The starting design was a nanobody (VHH), modeled with all three of its CDR loops against a surface formed mostly by strands of the target, an Imm1 family immunity protein from Xanthomonas.

Target sequence: MQGNMIKAIEEVRQGAFAKSFDFDVESLDQCLDAVRRMNGGDRTLISFSVDGLSIMVGGGDGQYVVTMESDELIVNVVNSSASGDEFVEITVGGQACEYPDIYVVGLDQVEAALRHRIFNEEGQDVEYEVIPK

Starting design: QVQLQESGGGLVQAGGSLRLSCAASGTTRIPPKMGWYRQAPGKERELVAGIAVFGARNYADSVKSRFTISRDNAKNTVYLQMNSLKPEDTAVYYCAAATSAYGDYDYWGQGTQVTVSS

Computed backbone of the complex, before any changes:
């Protein structure tokens, strides 16, 4: 029975090359297994797609950015403990960018966001910033 | 369709500064990504700087610490502050915008000439 499949795309870099691996996931644990493979180096980008919602997780090794996009909204997960005055360099998809520190989150916040947004389950509170498209 | 209008180009002496502006119109929505590219004669167009709607930004290695990209979401405008200009910065500078956070740049301005003399 195929209803609302969660499609995942994981990028792995090997020197100058990037390879993408497409696969289906059915549970939060499978999503988190993929996120845990991220290391801030050659594994810095995974996206999940379901029902017109796209979620990008960038970074790895304890520092992540989470951006969600639908037809109407673009949304970032917010780290409310951050000062708001600094930038953090995060590599995403082989490209290093300066990210405002208020958008750099830990793995527990990634888990909470995925649980809430994909699986519609209660968990740790997550803060978001929303911009209409 | 999104339309992009660059301004602020011109002739400047090496070591000088310029500030480029690019206003986006023709849309009620803020582009998720905007950026600046440049093309010198005989060279391929290259990324100079990019900025996302949430403020993540990146720069070409050749302009880091000298150029600063910023945006004003309320005005739908992106800026490039170019300091310590060198003759090799001479190029046509193009504003670009994407309509998706995940996609390539979809819209391009007509370009503005920046010329840096010795």
């Amino acid at each position: 029975m195929q209803g609302n499949m969660i499609k995942a795309i994981e990028e792995v870099r090997q020197g100058a090359f990037a390879k993408s691996f497409d696969f289906d996931v059915e549970s939060l644990d499978q999503c988190l297994d993929a996120v845990r493979r991220m290391n801030g180096g050659d594994r810095t980008l995974i996206s999940f797609s379901v029902d017109g919602l796209s979620i990008m997780v960038g970074g790895g090794d304890g520092q992540y950015v989470v951006t969600m996009e639908s037809d109407e909204l673009i949304v970032n997960v917010v780290n409310s403990s951050a000062s708001g005055d600094e930038f953090v360099e995060i590599t995403v998809g082989g490209q290093a960018c300066e990210y405002p520190d208020i958008y750099v989150v830990g793995l527990d916040q990634v888990e909470a966001a995925l649980r809430h947004r994909i699986f519609n389950e209660e968990g740790q509170d997550v803060e978001y910033e929303v911009i209409p498209k | 369709q999104v339309q992009l209008q660059e301004s602020g180009g011109g002739l400047v002496q090496a070591g000088g500064s310029l500030r480029l502006s690019c206003a986006a119109s023709g849309t009620t929505r803020i582009p998720p990504k905007m950026g600046w590219y440049r093309q010198a004669p005989g060279k391929e167009r290259e990324l100079v700087a990019g900025i996302a709607v949430f403020g993540a930004r990146n720069y070409a290695d050749s302009v880091k610490s000298r150029f600063t990209i910023s945006r004003d979401n309320a005005k739908n405008t992106v800026y490039l502050q170019m300091n310590s200009l060198k003759p090799e910065d001479t190029a046509v500078y193009y504003c670009a915008a994407a309509t998706s956070a995940y996609g390539d740049y979809d819209y391009w301005g007509q370009g503005t000439q920046v010329t840096v003399s010795s």

Residues were numbered sequentially along each chain, not by an antibody scheme. In the binder's CDR1, Arg29 met target Lys133, and Pro32 rested on target Ile74. In CDR2, Val53 and Phe54 lay against target Ile74 and Ile131, while Ala56, Arg57 and Asn58 ran alongside the target strand from Cys97 to Tyr99. From CDR3, Tyr102 reached target Met56 and Thr67. All structures and outcomes here were computed from models of the interface, not measured.

## Candidate 1: F54M

F54M put a flexible chain in place of a binder ring that touched target Ile74, Val75, Asn76, Tyr103, Glu129 and Ile131. With this mutation, the complex was predicted to be less stable, and the starting design was kept.

Met54 held on to target Asn76 and Tyr103 and added Tyr99, but left the rest of the patch. Binder Val53 also lost target Ile74. Methionine may have seated the loop less well, though the contacts alone did not establish the cause.

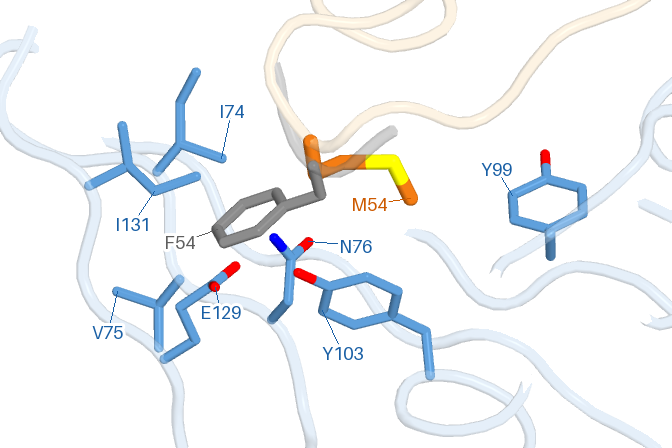
F54M is shown with the old side chain in gray, the new one in orange and target residues, including Ile74, Asn76, Tyr99 and Tyr103, in blue. Throughout, dashed lines are the polar contacts of just the one model drawn; a bond that most other predictions lack is treated as absent in the text.

## Candidate 2: A101Q

A101Q lengthened a CDR3 residue that only grazed target Glu69. Predicted affinity was maintained relative to the best design so far, and the mutation was not adopted.

Gln101 brushed target Thr67, Glu69 and Ile74 without engaging any firmly. Its amide could form hydrogen bonds, but apparently found no steady partner.

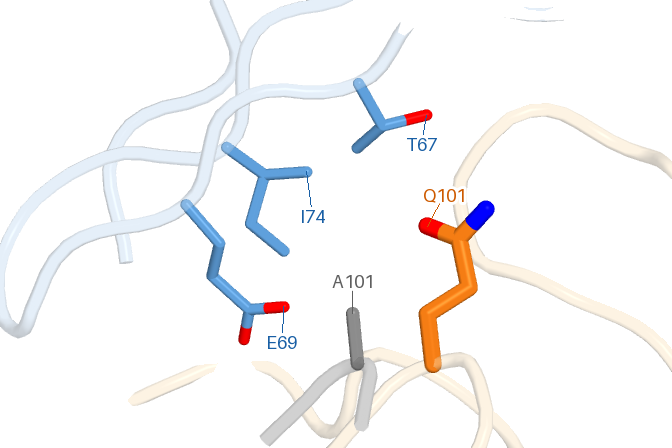
A101Q is shown beside target Thr67, Glu69 and Ile74.

## Candidate 3: T28D, V53P, T99S

T28D, V53P and T99S altered one position in each CDR. Binder Thr28 had no lasting contact, Val53 lay against target Ile74 and Ile131, and Thr99 skimmed target Glu69 and Lys133. When the set was modeled, the stability of the complex was essentially unaffected, so the starting design remained.

Pro53 kept target Ile74 but lost Ile131, while Asp28 and Ser99 stayed peripheral. Elsewhere in the binder, Ser100 gained a hydrogen bond to target Glu69, Ala101 met target Ile74, and Arg29 moved its packing from target Lys133 to Pro132. Gains and losses may have canceled.

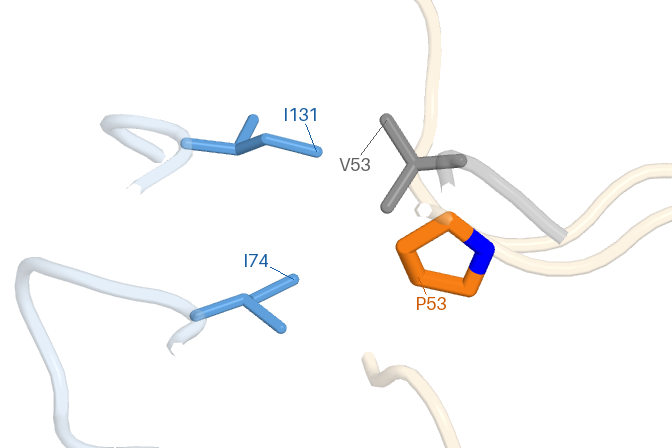
V53P is shown with target Ile74 and Ile131.

## Candidate 4: F54M, A56G, Y59F

This candidate combined F54M, at the patch around target Ile74, with A56G and Y59F. Binder Ala56 had rested on target Tyr99, and binder Tyr59 had just reached target Glu98. The combination was computed to be unfavorable and was dropped.

The binder shifted its position. Met54 now met target Val65, Val66, Thr67, Asn76 and Tyr99, while Gly56 made only glancing contacts and Phe59 no steady ones. New contacts formed, including a hydrogen bond from binder Tyr102 to target Ser47, but Tyr102 left target Met56 and binder Arg57 lost its salt bridge to target Glu98. The rearrangement plausibly cost more than it returned.

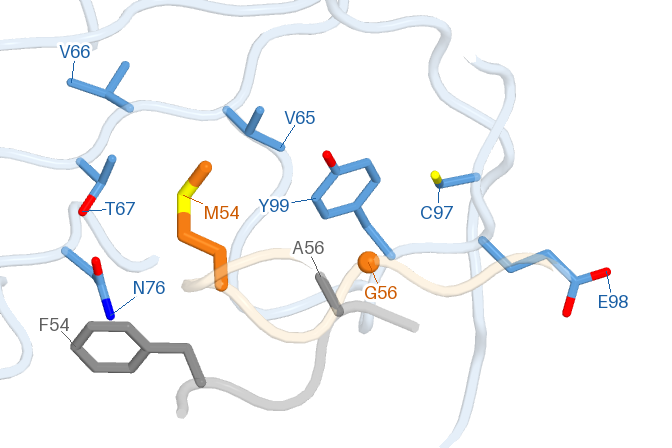
F54M and A56G are shown among target residues including Val65, Thr67, Asn76, Glu98 and Tyr99.

## Candidate 5: A56T

A56T enlarged the small binder side chain that sat against target Tyr99. This mutation severely undermined the predicted interaction and was not kept.

The binder could no longer be placed reliably, so there were no new contacts to read. Threonine branches close to the backbone, and it may have crowded a spot where CDR2 ran close to the target strand.

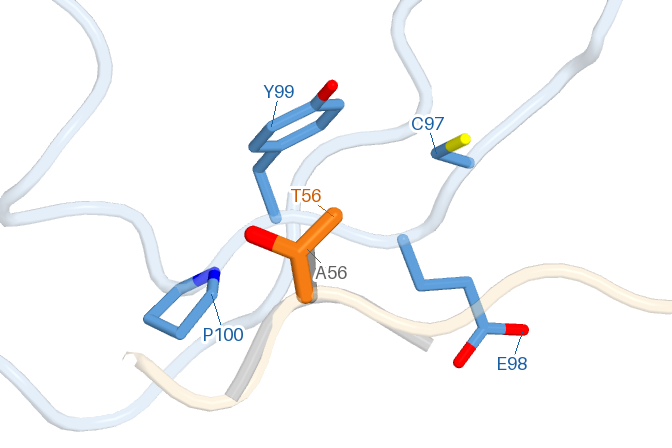
A56T is shown next to target Cys97, Glu98, Tyr99 and Pro100.

## Candidate 6: R29W, F54I, R57T

R29W, F54I and R57T came together. In the binder, Arg29 had hydrogen-bonded to the backbone of target Lys133, and Phe54 had covered the patch around target Ile74. Arg57 had leaned on target Phe87 and held target Glu98 through a salt bridge and a backbone hydrogen bond. With these mutations, the complex was expected to be far less stable, and they were discarded.

No trustworthy arrangement emerged. Removing the charge opposite target Glu98 was one possible cause, but the three effects could not be separated.

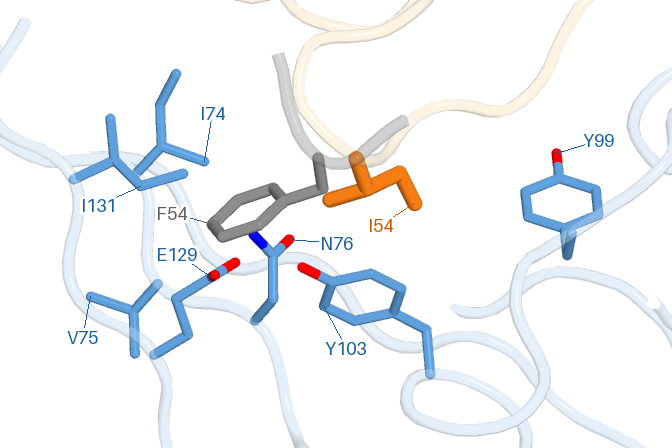
F54I is shown with target residues including Ile74, Asn76, Tyr103 and Ile131.

## Candidate 7: F54N, T99D, A101P

F54N replaced the ring at the target's Ile74 patch with a small amide. It came with T99D and A101P, at CDR3 positions that lightly touched target Glu69 and, for Thr99, target Lys133. Predicted affinity decreased relative to the best design so far, which stayed unchanged.

Asn54 retained only target Tyr103, Asp99 and Pro101 grazed target Glu69, and binder Tyr102 gained target Val92. Aspartate near a glutamate could have caused repulsion, and proline could have constrained CDR3, but this candidate isolated none of its mutations.

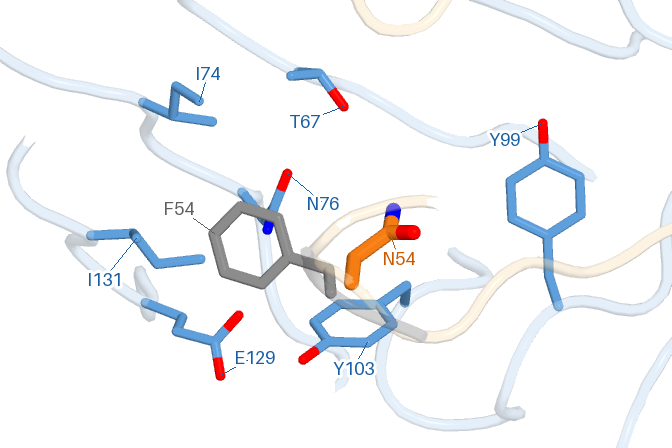
F54N is shown near target residues including Ile74, Asn76, Tyr99 and Tyr103.

## Candidate 8: G55R, Y59K, Y102G

G55R and Y59K added positive charges, and Y102G removed a ring. In the binder, Gly55 had skimmed target Phe87, Glu98 and Pro100, Tyr59 had brushed target Glu98, and Tyr102 had engaged target Met56 and Thr67. The set was predicted to be strongly unfavorable and was left behind.

The modeling gave no dependable binding position. Arginine may not have fitted where glycine had been, or CDR3 may have lost its support along with the ring.

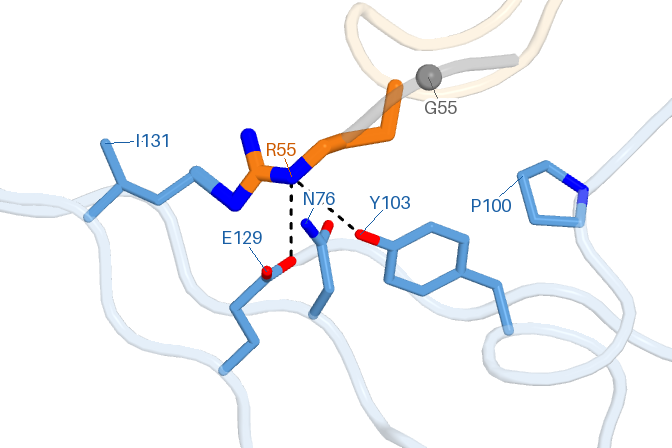
G55R is shown with target Asn76, Pro100, Tyr103, Glu129 and Ile131.

## Candidate 9: R29N, T99L, Y102F

R29N shortened the binder residue at target Lys133, and T99L changed one loosely adjoining target Glu69 and Lys133. Y102F removed the hydroxyl from a residue that touched target Met56 and hydrogen-bonded to the backbone of target Thr67. Together they greatly reinforced the predicted interaction, and this became the best design so far.

Phe102 gave up that hydrogen bond but nestled against target Ser54, Met56, Thr67 and Glu69. Asn29 preserved the bond to the backbone of target Lys133 and also touched Pro132, while Leu99 stayed marginal. Binder Ser100 gained a hydrogen bond to target Glu69, and binder Val53 lost target Ile74. The less polar ring may have settled more snugly, although its effect was not separated from the others.

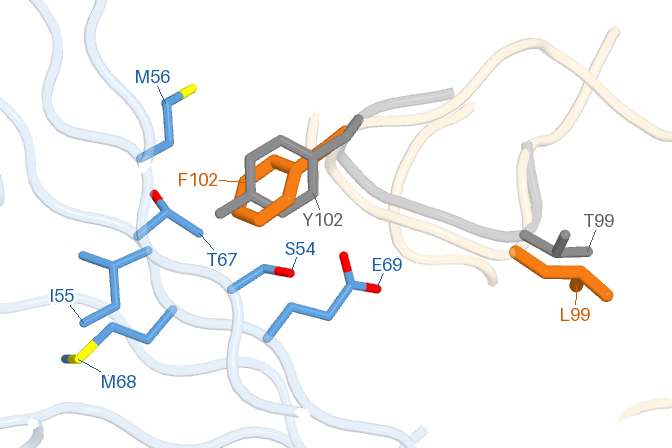
Y102F and T99L are shown with target residues including Ser54, Met56, Thr67 and Glu69.

## Candidate 10: A52W

A52W, made in this new background, placed a large ring at a binder position with no persistent target contact. The complex was predicted to be about as stable as before, and Ala52 was retained.

Trp52 reached target Cys97, but binder Asn58 lost its contact with target Gln95. The added bulk seemed only to trade one contact for another.

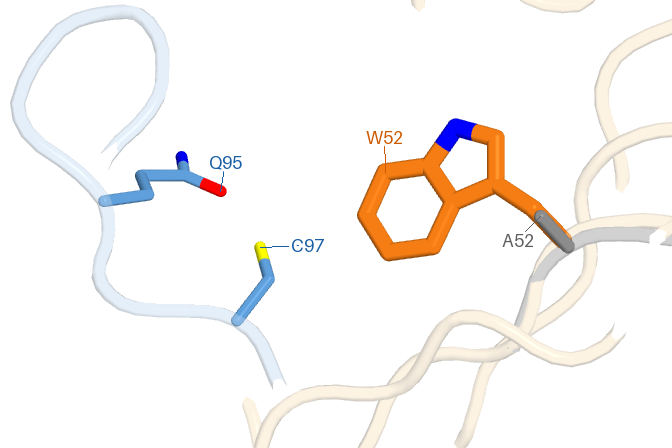
A52W is shown beside target Gln95 and Cys97.

## Candidate 11: R57F

R57F put a neutral ring in place of the binder arginine that lay on target Phe87 and paired with target Glu98. Computed affinity decreased sharply against the best design so far, and Arg57 stayed.

Phe57 touched both target residues and kept the backbone hydrogen bond, but could not form the salt bridge. Binder Phe54 slipped from target Ile74 and Val75 toward Tyr99, binder Val53 lost target Ile131, and binder Phe102 gained target Val65 and Val92. Since local packing survived, the missing charge pair was the likeliest cause.

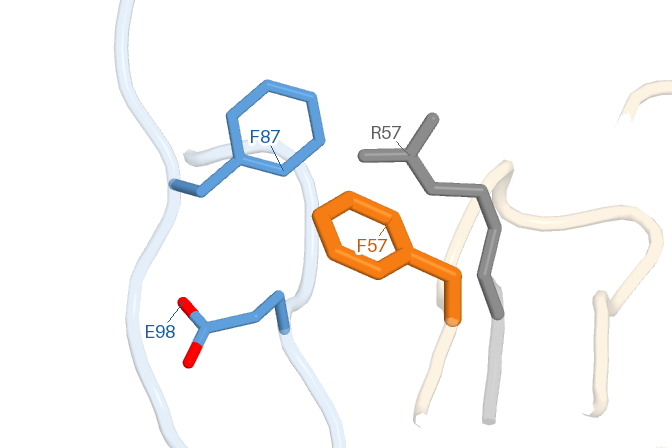
R57F is shown with target Phe87 and Glu98.

## Candidate 12: G55D

G55D added an acidic side chain where the binder passed lightly over target Phe87, Glu98 and Pro100. When it was modeled, the complex was greatly destabilized, and the mutation was rejected.

Asp55 found no steady partner, and binder Phe54 exchanged target Ile74, Val75 and Glu129 for Thr67 and Tyr99. Glycine permits backbone shapes that other residues resist, so a side chain here may have distorted the loop. That reading also fitted the candidate containing G55R, which carried the opposite charge.

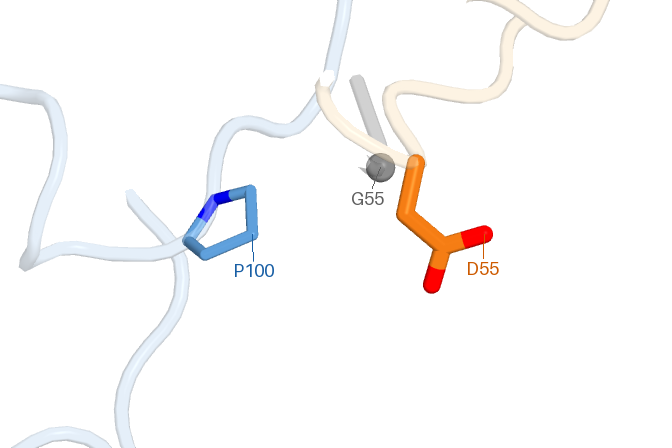
G55D is shown near target Pro100.

## Candidate 13: L99T

L99T restored the binder's original threonine where leucine made only faint contact with target Glu69 and Lys133. The prediction showed essentially no effect, and Leu99 was carried forward.

Thr99 touched the same residues just as faintly. This reversal suggested that the gain in candidate 9 had come from R29N, Y102F or both.

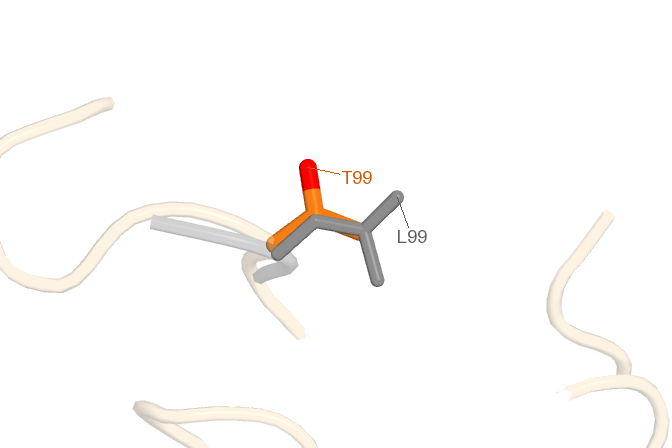
L99T is shown alone, with no target residue close enough to be drawn.

## Candidate 14: R57L

R57L substituted a branched hydrocarbon for the binder arginine at target Phe87 and Glu98. The modeled interaction was badly undermined, and the best design so far stood.

No reliable placement of the binder was found. With both an aromatic and an aliphatic replacement faring poorly, hydrophobic contact seemed unable to stand in for the charge pair.

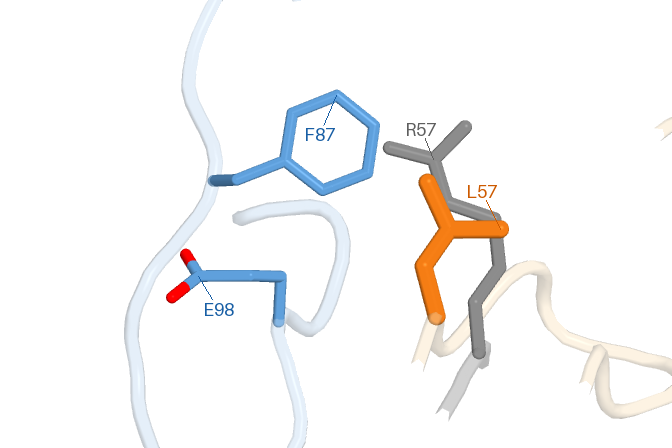
R57L is shown beside target Phe87 and Glu98.

## Candidate 15: F54N

F54N was now made alone, removing the binder ring that touched target Ile74, Val75, Asn76, Tyr103, Glu129 and Ile131. With this mutation, the complex was predicted to be more stable, and it became the best design so far.

Asn54 touched only target Tyr103, so the contacts did not explain the gain. The same mutation had been part of candidate 7, whose decline may therefore have reflected T99D, A101P or the different background.

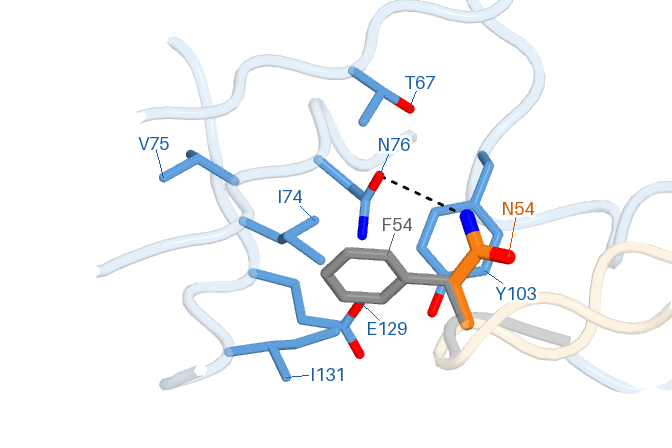
F54N is shown with target residues including Ile74, Val75, Asn76, Tyr103 and Ile131.

## The resulting design

Candidate 15 was the best design overall. It carried R29N, F54N, T99L and Y102F, and was predicted to bind far better than the start, with a confidently modeled interface.

Final design: QVQLQESGGGLVQAGGSLRLSCAASGTTNIPPKMGWYRQAPGKERELVAGIAVNGARNYADSVKSRFTISRDNAKNTVYLQMNSLKPEDTAVYYCAAALSAFGDYDYWGQGTQVTVSS

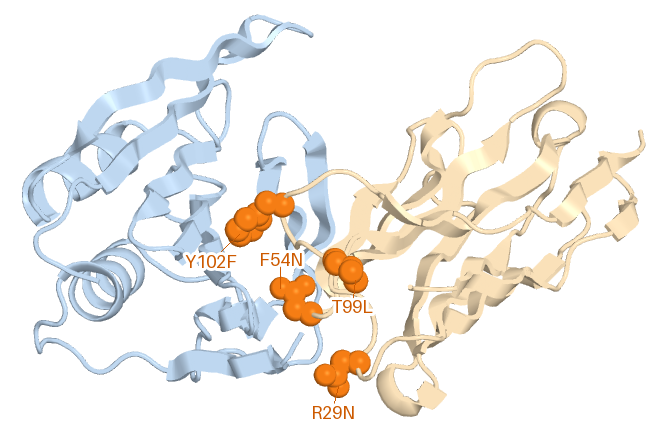
The whole final complex is shown with the target in pale blue, the binder in pale orange and the side chains that differ from the start as orange spheres.

The predictions favored a CDR2 lying close along the target strand, with Arg57 against target Phe87 and paired with target Glu98, glycine at binder position 55, and a small Ala56 on target Tyr99. At binder position 54, asparagine was preferred to phenylalanine in the final background, despite touching less of the target.

They also favored the pairing of a nonpolar Phe102, against target Ser54, Met56, Thr67 and Glu69, with a short polar Asn29 bonded to the backbone of target Lys133. In support, binder Ser100 and Ala101 hydrogen-bonded to target Glu69, and framework Lys64 formed a salt bridge with target Glu89.

Extra bulk at binder positions 52, 99 and 101 brought no clear predicted benefit. The changes to avoid, according to the models, were methionine at 54 and, above all, adding a charged side chain at 55, enlarging Ala56 to threonine or removing the positive charge at 57.